Engineer: What surface does the binder cover?

Analyst: A patch of helices and an adjoining loop on a bacterial DNA alkylation repair enzyme, with aromatic side chains among charged ones. All structures and outcomes here are computed, with no experimental check.

Engineer: The target is: MGFFANSKHGLAKAFEWSKHENEFIKRAGFVIMAAYGFADKAAGNEVFEQFFPVIEREANDDRIYVKKAVNWTLRNVGKRNVDLKKRAIVVAKRILAINSKSAKWIAKNAINELEKPDVNILNYPRNIYKPALLRVNR

The starting antibody Fv is: VH: EVKLVESGGGLVKPGGSLKLSCAASGFEVDDYNMSWIRQTPEKRLEWVATINDMFDDTYYPDSVKGRFTISKDNARNTLYLQMSSLRSGDTALYYCTREDSARNAFDVWGQGTTVTVSS VL: DVLMTQTPLSLPVSLGDQASISCRSSQSLLSDNGVNALEWYLQKPGQSPKLLIYKASYRHSGVPDRFSGSGSGTDFTLKISRVEAEDLGVYYCFQGFDSPLTFGSGTKLEIK

In silico complex, binder last:
Amino acid sequence: MGFFANSKHGLAKAFEWSKHENEFIKRAGFVIMAAYGFADKAAGNEVFEQFFPVIEREANDDRIYVKKAVNWTLRNVGKRNVDLKKRAIVVAKRILAINSKSAKWIAKNAINELEKPDVNILNYPRNIYKPALLRVNR
Amino acid sequence: EVKLVESGGGLVKPGGSLKLSCAASGFEVDDYNMSWIRQTPEKRLEWVATINDMFDDTYYPDSVKGRFTISKDNARNTLYLQMSSLRSGDTALYYCTREDSARNAFDVWGQGTTVTVSS
Amino acid sequence: DVLMTQTPLSLPVSLGDQASISCRSSQSLLSDNGVNALEWYLQKPGQSPKLLIYKASYRHSGVPDRFSGSGSGTDFTLKISRVEAEDLGVYYCFQGFDSPLTFGSGTKLEIK
């Protein structure tokens, strides 16, 4: 939560990195966006609606760590509430139409999860699976 | 039908190696967190390894870290556990498990494969 | 390590009785979003464990409503309102919060 205390700066960096040529920097941009999906419980939907164009833009990147990070971002945004779930499914269906192996995988995987009942942030990963900077240490 | 089938268990001497396999059907292993959980002769359940669906990160308890490696082959839809430097304390029935998409439960278990480490 | 203590270790019952099994963790399993990372599994004789309850109180699909989970933080309870023969076996609690992920030692539910 301290990492996101200045969410405007962290998010701006994430959007910047999401365009980067280096696979692991681009992955880090999407990991930050995905982490906002389960960590920032107070943010309104308008914050996360900005993620959808970025997800759609990068859905055809077939590098494995980017593909998985893009998918994870879409799923985490869609697991915040019913409204974002509906929006994320619409975006996933548009991604499914992209002529790309990565796009088809991202979309199918996201639809399979998001069409399950009761999506919300409460289904976020076990603490040990969280990115190290968001992990609760006791 | 969703199903997990383990194989590759057997009798191994201390210090030996063994590779377990888990064939999945009815779902893609790449879509879930997948784990190995073992049951000792005393019937205690012990978590052994997980590979997550996010970046294929792997997680182990200290008791097996450095000796065991979890991996998967998405083309064969199969999970693996490579075990090395085996000890008598590794004797157990090894289960392959799928972690529910809610990420808080092992909702599918195989029948297990037995590993016996004995002189 | 998070120690999971189950009581009792053996619980003899008559069919139709209510049964209650306790699980205590050495540290809180309550996440910052209000979710308890506590699960219950039943292993019937000769079978693999099966999921009963997740997030402390949610029944897995197909689990009869005579099973209920409760508790928060460090103290958790599994109740069976009317024990049936098919409920016999060993019950394990599990914490999924902190590494290493750990199970309780088990509670054997058996006929008197």
């Amino acid at each position: 939560m301290g990492f996101f205390a200045n969410s405007k700066h962290g998010l701006a960096k994430a959007f910047e990195w999401s365009k980067h040529e280096n696979e692991f920097i681009k992955r880090a941009g999407f990991v930050i966006m995905a982490a906002y999906g389960f960590a920032d419980k107070a943010a309104g939907n308008e914050v996360f609606e900005q993620f959808f164009p970025v997800i759609e833009r990068e859905a055809n990147d077939d590098r494995i760590y980017v593909k998985k990070a893009v998918n994870w971002t879409l799923r985490n945004v869609g697991k915040r509430n019913v409204d974002l779930k509906k929006r994320a499914i619409v975006v996933a269906k548009r991604i499914l139409a992209i002529n790309s192996k990565s796009a088809k995988w991202i979309a199918k995987n996201a639809i399979n999860e998001l069409e399950k009942p009761d999506v919300n942030i409460l289904n976020y990963p076990r603490n040990i699976y969280k990115p190290a900077l968001l992990r609760v240490n006791r | 039908e969703v199903k997990l089938v383990e194989s590759g268990g057997g009798l191994v001497k201390p210090g030996g190696s063994l590779k377990l396999s888990c064939a999945a059907s009815g779902f893609e292993v790449d879509d879930y967190n997948m784990s190995w959980i073992r049951q000792t002769p005393e019937k205690r359940l012990e978590w052994v390894a997980t590979i997550n669906d996010m970046f294929d990160d792997t997680y182990y308890p200290d008791s097996v870290k450095g000796r065991f490696t979890i991996s998967k082959d998405n083309a064969r839809n199969t999970l693996y556990l490579q075990m090395s430097s085996l000890r008598s304390g590794d004797t157990a029935l090894y289960y392959c498990t799928r972690e529910d998409s809610a990420r808080n439960a092992f909702d599918v278990w195989g029948q297990g494969t037995t590993v016996t480490v004995s002189s | 390590d998070v120690l999971m203590t189950q009581t009792p270790l053996s619980l003899p019952v008559s069919l139709g009785d209510q049964a209650s099994i306790s699980c205590r963790s050495s540290q809180s399993l309550l996440s910052d979003n209000g979710v308890n990372a506590l699960e219950w599994y039943l292993q019937k004789p000769g079978q693999s464990p099966k999921l009963l309850i997740y997030k402390a109180s949610y029944r897995h699909s197909g689990v009869p409503d005579r099973f209920s989970g409760s508790g928060s933080g460090t103290d958790f309870t599994l109740k069976i309102s009317r024990v049936e023969a098919e409920d016999l076996g060993v019950y394990y609690c599990f914490q999924g919060f902190d590494s290493p992920l750990t199970f309780g030692s088990g509670t054997k539910l058996e006929i008197k």

Analyst: Numbering is sequential along each chain. Binder residues are marked heavy or light; all others are the target's. Each step builds on the reference, the best design so far.

Engineer: Light Glu39 forms a salt bridge with Arg126. Would light Glu39→Asp tighten or loosen the grip?

Analyst: Neither, by prediction, so the reference stays. The shorter acid loses the bridge, but new hydrogen bonds may compensate: heavy Ser101 to Arg75, and the light Gly96 backbone to Arg126.

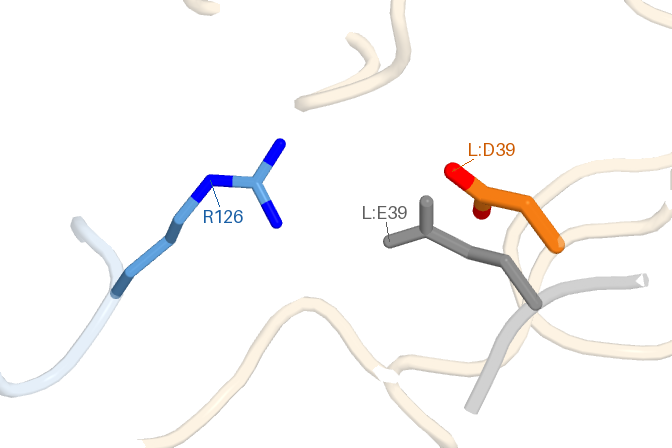
Light Glu39→Asp beside Arg126, with the old side chain gray, the new orange and target residues blue. Throughout, dashed lines are the polar contacts of just the one model drawn; the description keeps to bonds found in a majority of the models.

Engineer: Heavy Tyr32 grazes Lys116, and light Gly96 grazes Arg126. Is binding enhanced by heavy Tyr32→Ser with light Gly96→Phe?

Analyst: No, predicted binding is essentially unaltered, and neither is kept. Heavy Ser32 has no stable contact, while light Phe96 lies against Arg126 and hydrogen-bonds to it through the backbone. The effects may cancel.

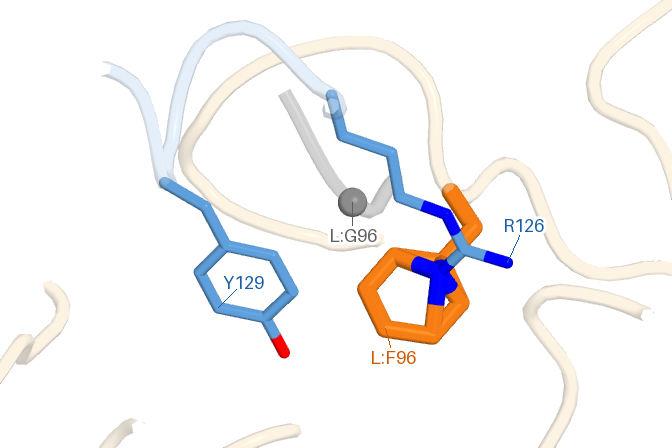
Light Gly96→Phe with Arg126 and Tyr129.

Engineer: Heavy Asp53 pairs with Arg75, and its backbone hydrogen-bonds to Lys68. Does the heavy Asp53→Glu variant bind less or more avidly?

Analyst: More avidly, as modelled, and it becomes the reference. Both contacts persist. Heavy Met54, Ser101 and Ala102 gain contacts with Pro125, Arg75 and Asn123 respectively, while heavy Trp47 leaves Ile128. The longer acid perhaps lets neighbouring loops settle without breaking the bridge.

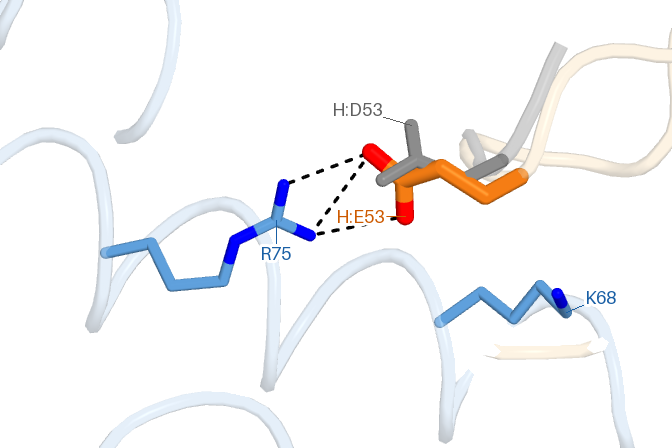
Heavy Asp53→Glu with Lys68 and Arg75.

Engineer: Heavy Met54 rests against Trp72, Pro125 and Tyr129; light Ser99 brushes Ile128. Gain, loss or no change from heavy Met54→Ile with light Ser99→Trp?

Analyst: A predicted gain, and both carry forward. Heavy Ile54 keeps only Trp72, while light Trp99 covers Ile128 and Tyr129 and hydrogen-bonds to the Ile128 backbone. Heavy Phe55 reaches Pro131, and heavy Glu53 trades its Lys68 bond for one to Tyr124. Burying the loop under a large ring plausibly helps, though neither substitution is isolated.

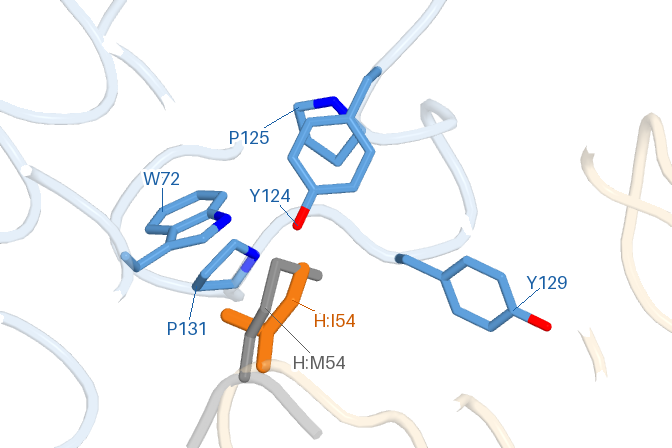
Heavy Met54→Ile with Trp72, Pro125 and Tyr129.

Engineer: Light Phe97 now only brushes Ile128. With light Phe97→Thr, should we expect improvement?

Analyst: No, expect a steep decline, so it is dropped. No reliable bound arrangement emerges. That slight contact cannot explain this; the ring may support its own loop.

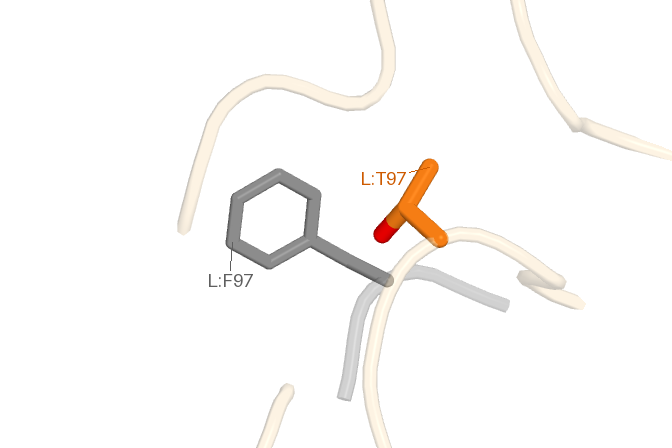
Light Phe97→Thr, with no target residue close enough to draw.

Engineer: Heavy Glu28 has no lasting target contact. Would heavy Glu28→Asp, together with light Phe97→Thr near Ile128, tighten or loosen the grip?

Analyst: Loosen it greatly, by prediction, and neither is kept. The binder's placement is again uncertain, and the shared light Thr97 is the likely cause.

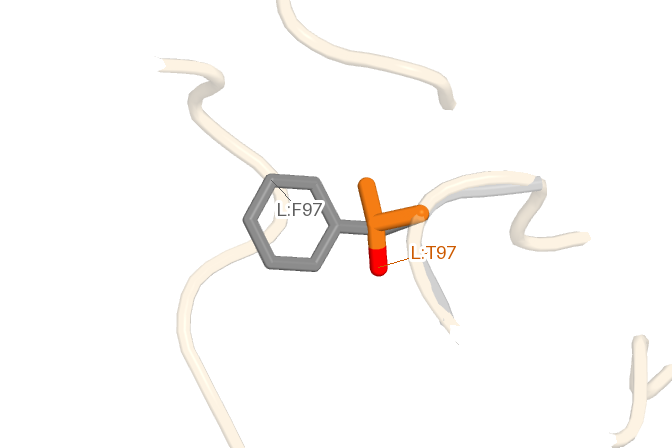
Light Phe97→Thr laid onto the earlier design's pose, with no target residue close enough to draw.

Engineer: Heavy Tyr59 lies against Tyr129. Is binding enhanced by heavy Tyr59→Val?

Analyst: No, predicted binding is greatly diminished, and the reference stands. Valine makes no lasting contact, and heavy Phe55 loses Pro131. A short branched side chain probably cannot span the gap to Tyr129.

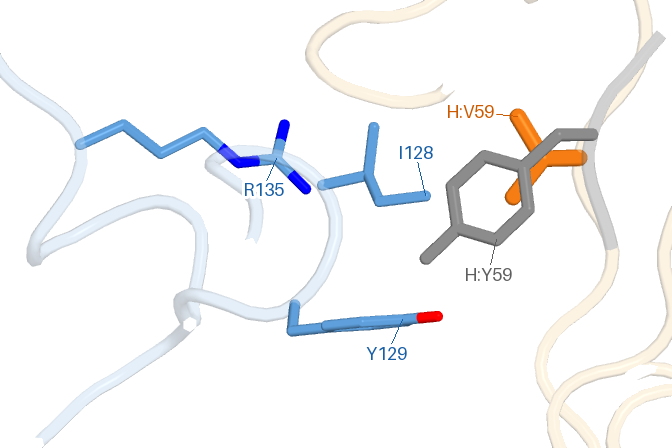
Heavy Tyr59→Val with Ile128, Tyr129 and Arg135.

Engineer: Heavy Asp31 hydrogen-bonds to Asn109; light Ser31 grazes Asn123. With heavy Asp31→Glu and light Ser31→Asp, does the Fv bind less or more avidly?

Analyst: More avidly, as computed, and both join the reference. Heavy Glu31 lies against Asn112 and hydrogen-bonds to it, while light Asp31 still only grazes Asn123. Heavy Asn104 and light Glu39 lose polar links to Arg126. Glutamate's reach may help, but the credit cannot be divided.

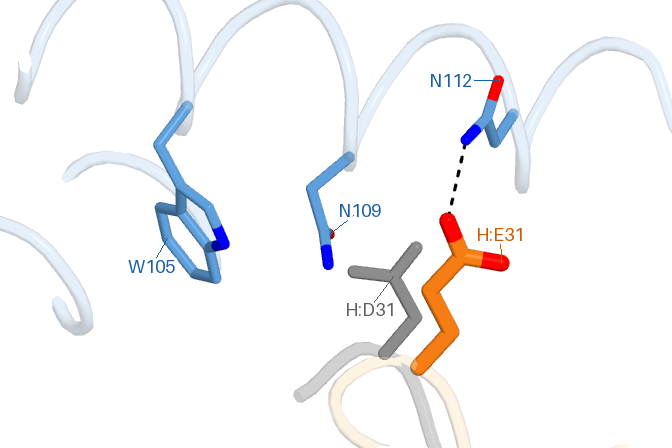
Heavy Asp31→Glu with Trp105, Asn109 and Asn112.

Engineer: Heavy Phe55 nestles among Arg27, Val31, Lys68, Ala69 and Pro131; heavy Tyr59 meets Tyr129. Gain, loss or no change from heavy Phe55→Ile with heavy Tyr59→Ser?

Analyst: A large predicted loss, so both are dropped. Neither new residue holds a contact, and the binder shifts. Removing the heavy Tyr59 ring is already costly alone, so the isoleucine's share is unclear.

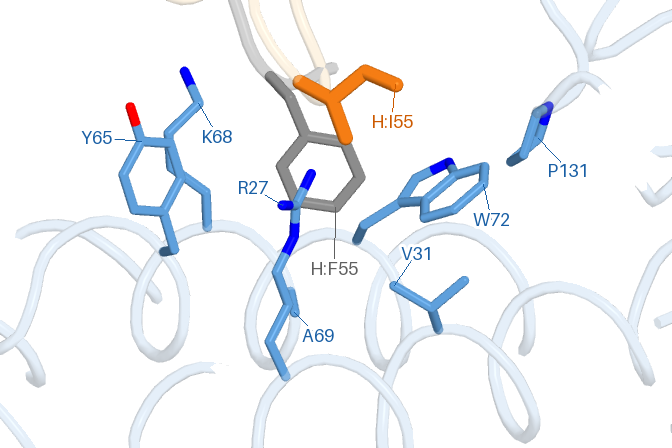
Heavy Phe55→Ile with Arg27, Val31, Lys68, Ala69 and Pro131.

Engineer: Heavy Arg103 forms a salt bridge with Asp118. Should we expect improvement from heavy Arg103→Leu?

Analyst: No, expect no meaningful change, and the reference stays. Leucine loses the contact, suggesting that this bridge contributes little, as is common when water competes for the charges.

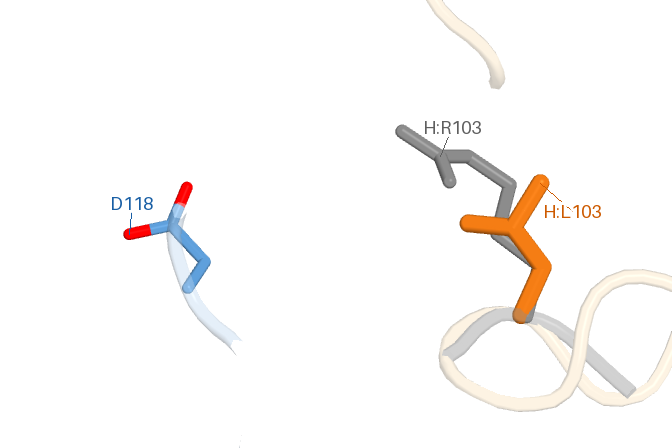
Heavy Arg103→Leu with Asp118.

Engineer: Heavy Ser101 sits against Tyr124; the light Gly96 backbone hydrogen-bonds to Arg126. Would heavy Ser101→Ala with light Gly96→Tyr tighten or loosen the grip?

Analyst: Loosen it sharply, as modelled; neither is kept. Heavy Ala101 only skims Glu113 and Tyr124, and light Tyr96 presses on Arg126 without the backbone bond. Phenylalanine there is tolerated in an earlier pairing, so bulk alone is a doubtful explanation.

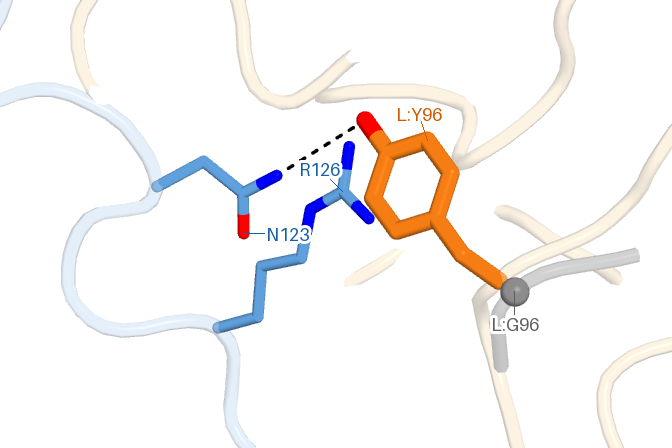
Light Gly96→Tyr with Asn123 and Arg126.

Engineer: Heavy Glu31 bonds to Asn112, and heavy Phe55 fills the pocket between Val31 and Pro131. Is binding enhanced by heavy Glu31→Asp with heavy Phe55→Met?

Analyst: No, predicted binding is diminished, and the reference holds. Heavy Asp31 returns to Asn109, heavy Met55 trades Pro131 for Trp72, and heavy Lys72 approaches the like-charged Lys68. Either the shorter acid or the missing ring could be responsible.

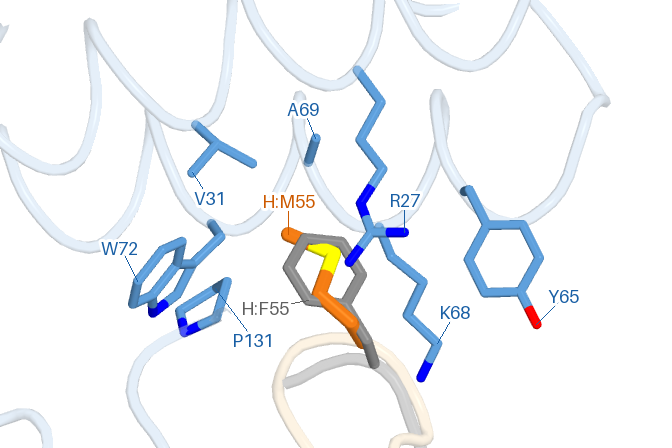
Heavy Phe55→Met with Arg27, Val31, Trp72 and Pro131.

Engineer: Heavy Ile54 touches Trp72; light Trp99 covers Ile128 and Tyr129. With heavy Ile54→Gln and light Trp99→Ser, does the Fv bind less or more avidly?

Analyst: Far less avidly, by prediction, so both are discarded. Heavy Gln54 still meets Trp72, but light Ser99 retains only packing with Ile128, and the binder moves. This fits an important role for light Trp99 without isolating it.

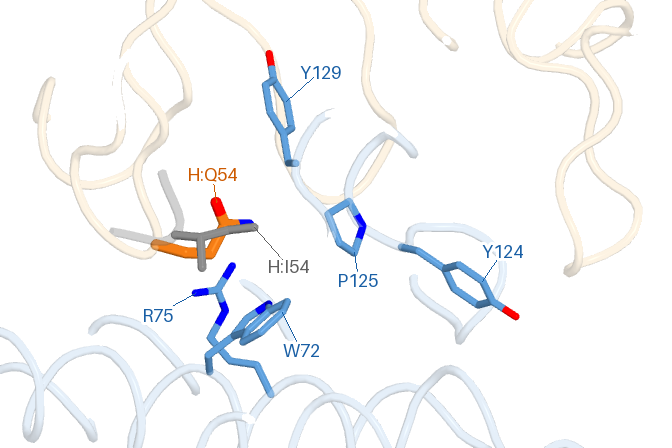
Heavy Ile54→Gln with Trp72, Arg75 and Tyr129.

Engineer: Heavy Asp56 forms a salt bridge with Lys68. Gain, loss or no change from heavy Asp56→Tyr?

Analyst: A computed loss, and the aspartate stays. Tyrosine lies along Ile64, Tyr65 and Lys68, and heavy Glu53 takes up a bridge to Lys68, but links to Trp105, Asn112 and Pro131 disappear. The added packing seems to come at its neighbours' expense.

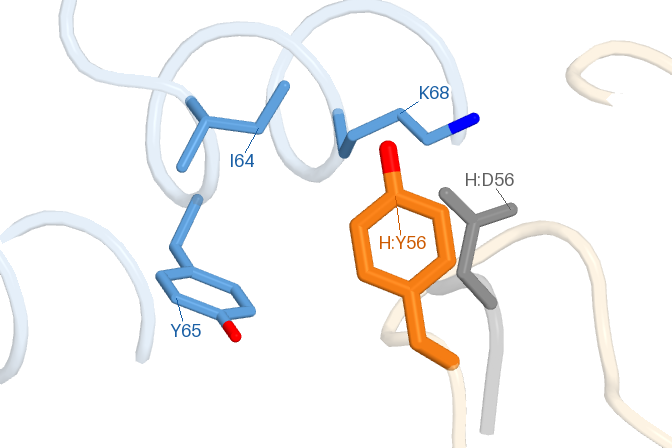
Heavy Asp56→Tyr with Ile64, Tyr65 and Lys68.

Engineer: Heavy Asp30 hydrogen-bonds to Trp105; heavy Asn33 touches Tyr129. Should we expect improvement from heavy Asp30→Phe with heavy Asn33→Leu?

Analyst: No, expect a large decline; neither is kept. Heavy Phe30 meets Ile64, Lys68 and Trp105, and heavy Leu33 keeps Tyr129. The binder shifts, losing hydrogen bonds to Trp105, Asn112 and Lys116, which hydrophobic contact apparently cannot replace.

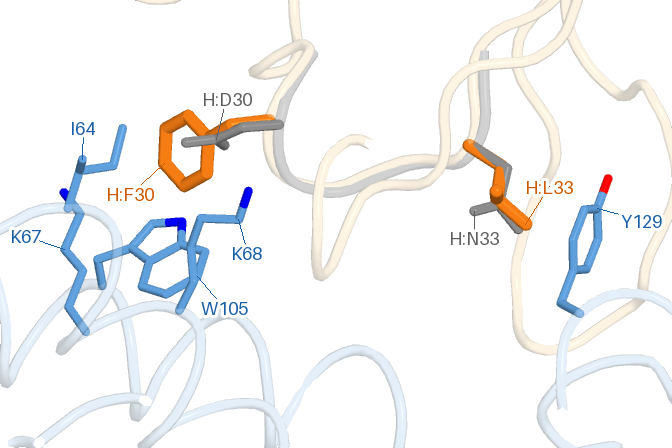
Heavy Asp30→Phe and heavy Asn33→Leu with Ile64, Lys68, Trp105 and Tyr129, the old binder laid onto the new pose.

Engineer: Heavy Asn52 rests on Tyr129; light Leu101 brushes Ile128. Would heavy Asn52→Ile with light Leu101→Phe tighten or loosen the grip?

Analyst: Loosen it, as predicted here, so both are dropped. Heavy Ile52 keeps Tyr129, and light Phe101 meets Arg126, Ile128 and Tyr129. The binder moves, parting heavy Asn33 from Tyr129 and heavy Glu31 from its Asn112 bond, possibly through crowding.

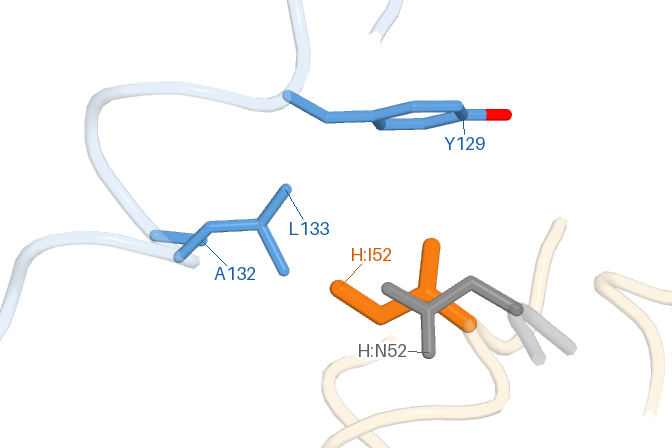
Heavy Asn52→Ile with Tyr129, Ala132 and Leu133.

Engineer: Which design is best overall?

Analyst: The one with heavy Asp31→Glu, Asp53→Glu and Met54→Ile, plus light Ser31→Asp and Ser99→Trp. It is predicted to bind far better than the start, with a confidently modelled interface.

Its sequence is: VH: EVKLVESGGGLVKPGGSLKLSCAASGFEVDEYNMSWIRQTPEKRLEWVATINEIFDDTYYPDSVKGRFTISKDNARNTLYLQMSSLRSGDTALYYCTREDSARNAFDVWGQGTTVTVSS VL: DVLMTQTPLSLPVSLGDQASISCRSSQSLLDDNGVNALEWYLQKPGQSPKLLIYKASYRHSGVPDRFSGSGSGTDFTLKISRVEAEDLGVYYCFQGFDWPLTFGSGTKLEIK

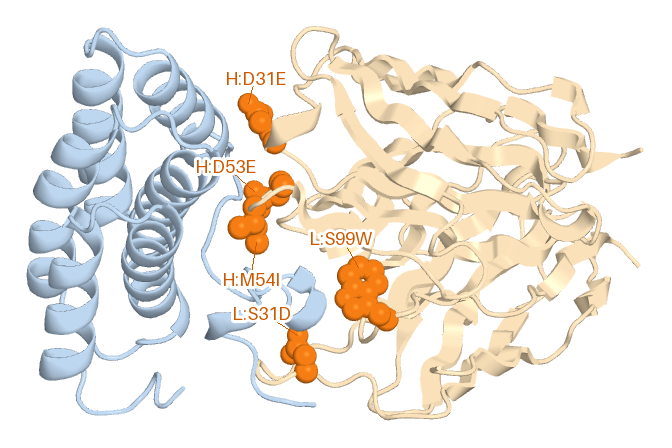
The final complex, target pale blue and binder pale orange, with side chains that differ from the start as orange spheres.

Engineer: What does this target want from a binder?

Analyst: The predictions favor enclosing Tyr129 with the rings of heavy Tyr59 and light Trp99, alongside small polar heavy Asn33, Thr50 and Asn52. On the helices, they favor aromatic heavy Phe55 near Val31 and hydrophobic heavy Ile54 on Trp72.

They also favor acids of suitable reach: heavy Glu53 for Arg75, heavy Asp56 for Lys68 and heavy Glu99 for Arg126, with heavy Asp30 and Glu31 hydrogen-bonding to the target's Trp105 and Asn112. Several of these preferences rest on paired substitutions or on contacts alone.

They argue against shrinking heavy Tyr59 or light Phe97, even though the latter hardly meets the target, and against trading polar contacts around Lys68 and Trp105 for bulky rings. More contact does not reliably mean better predicted binding.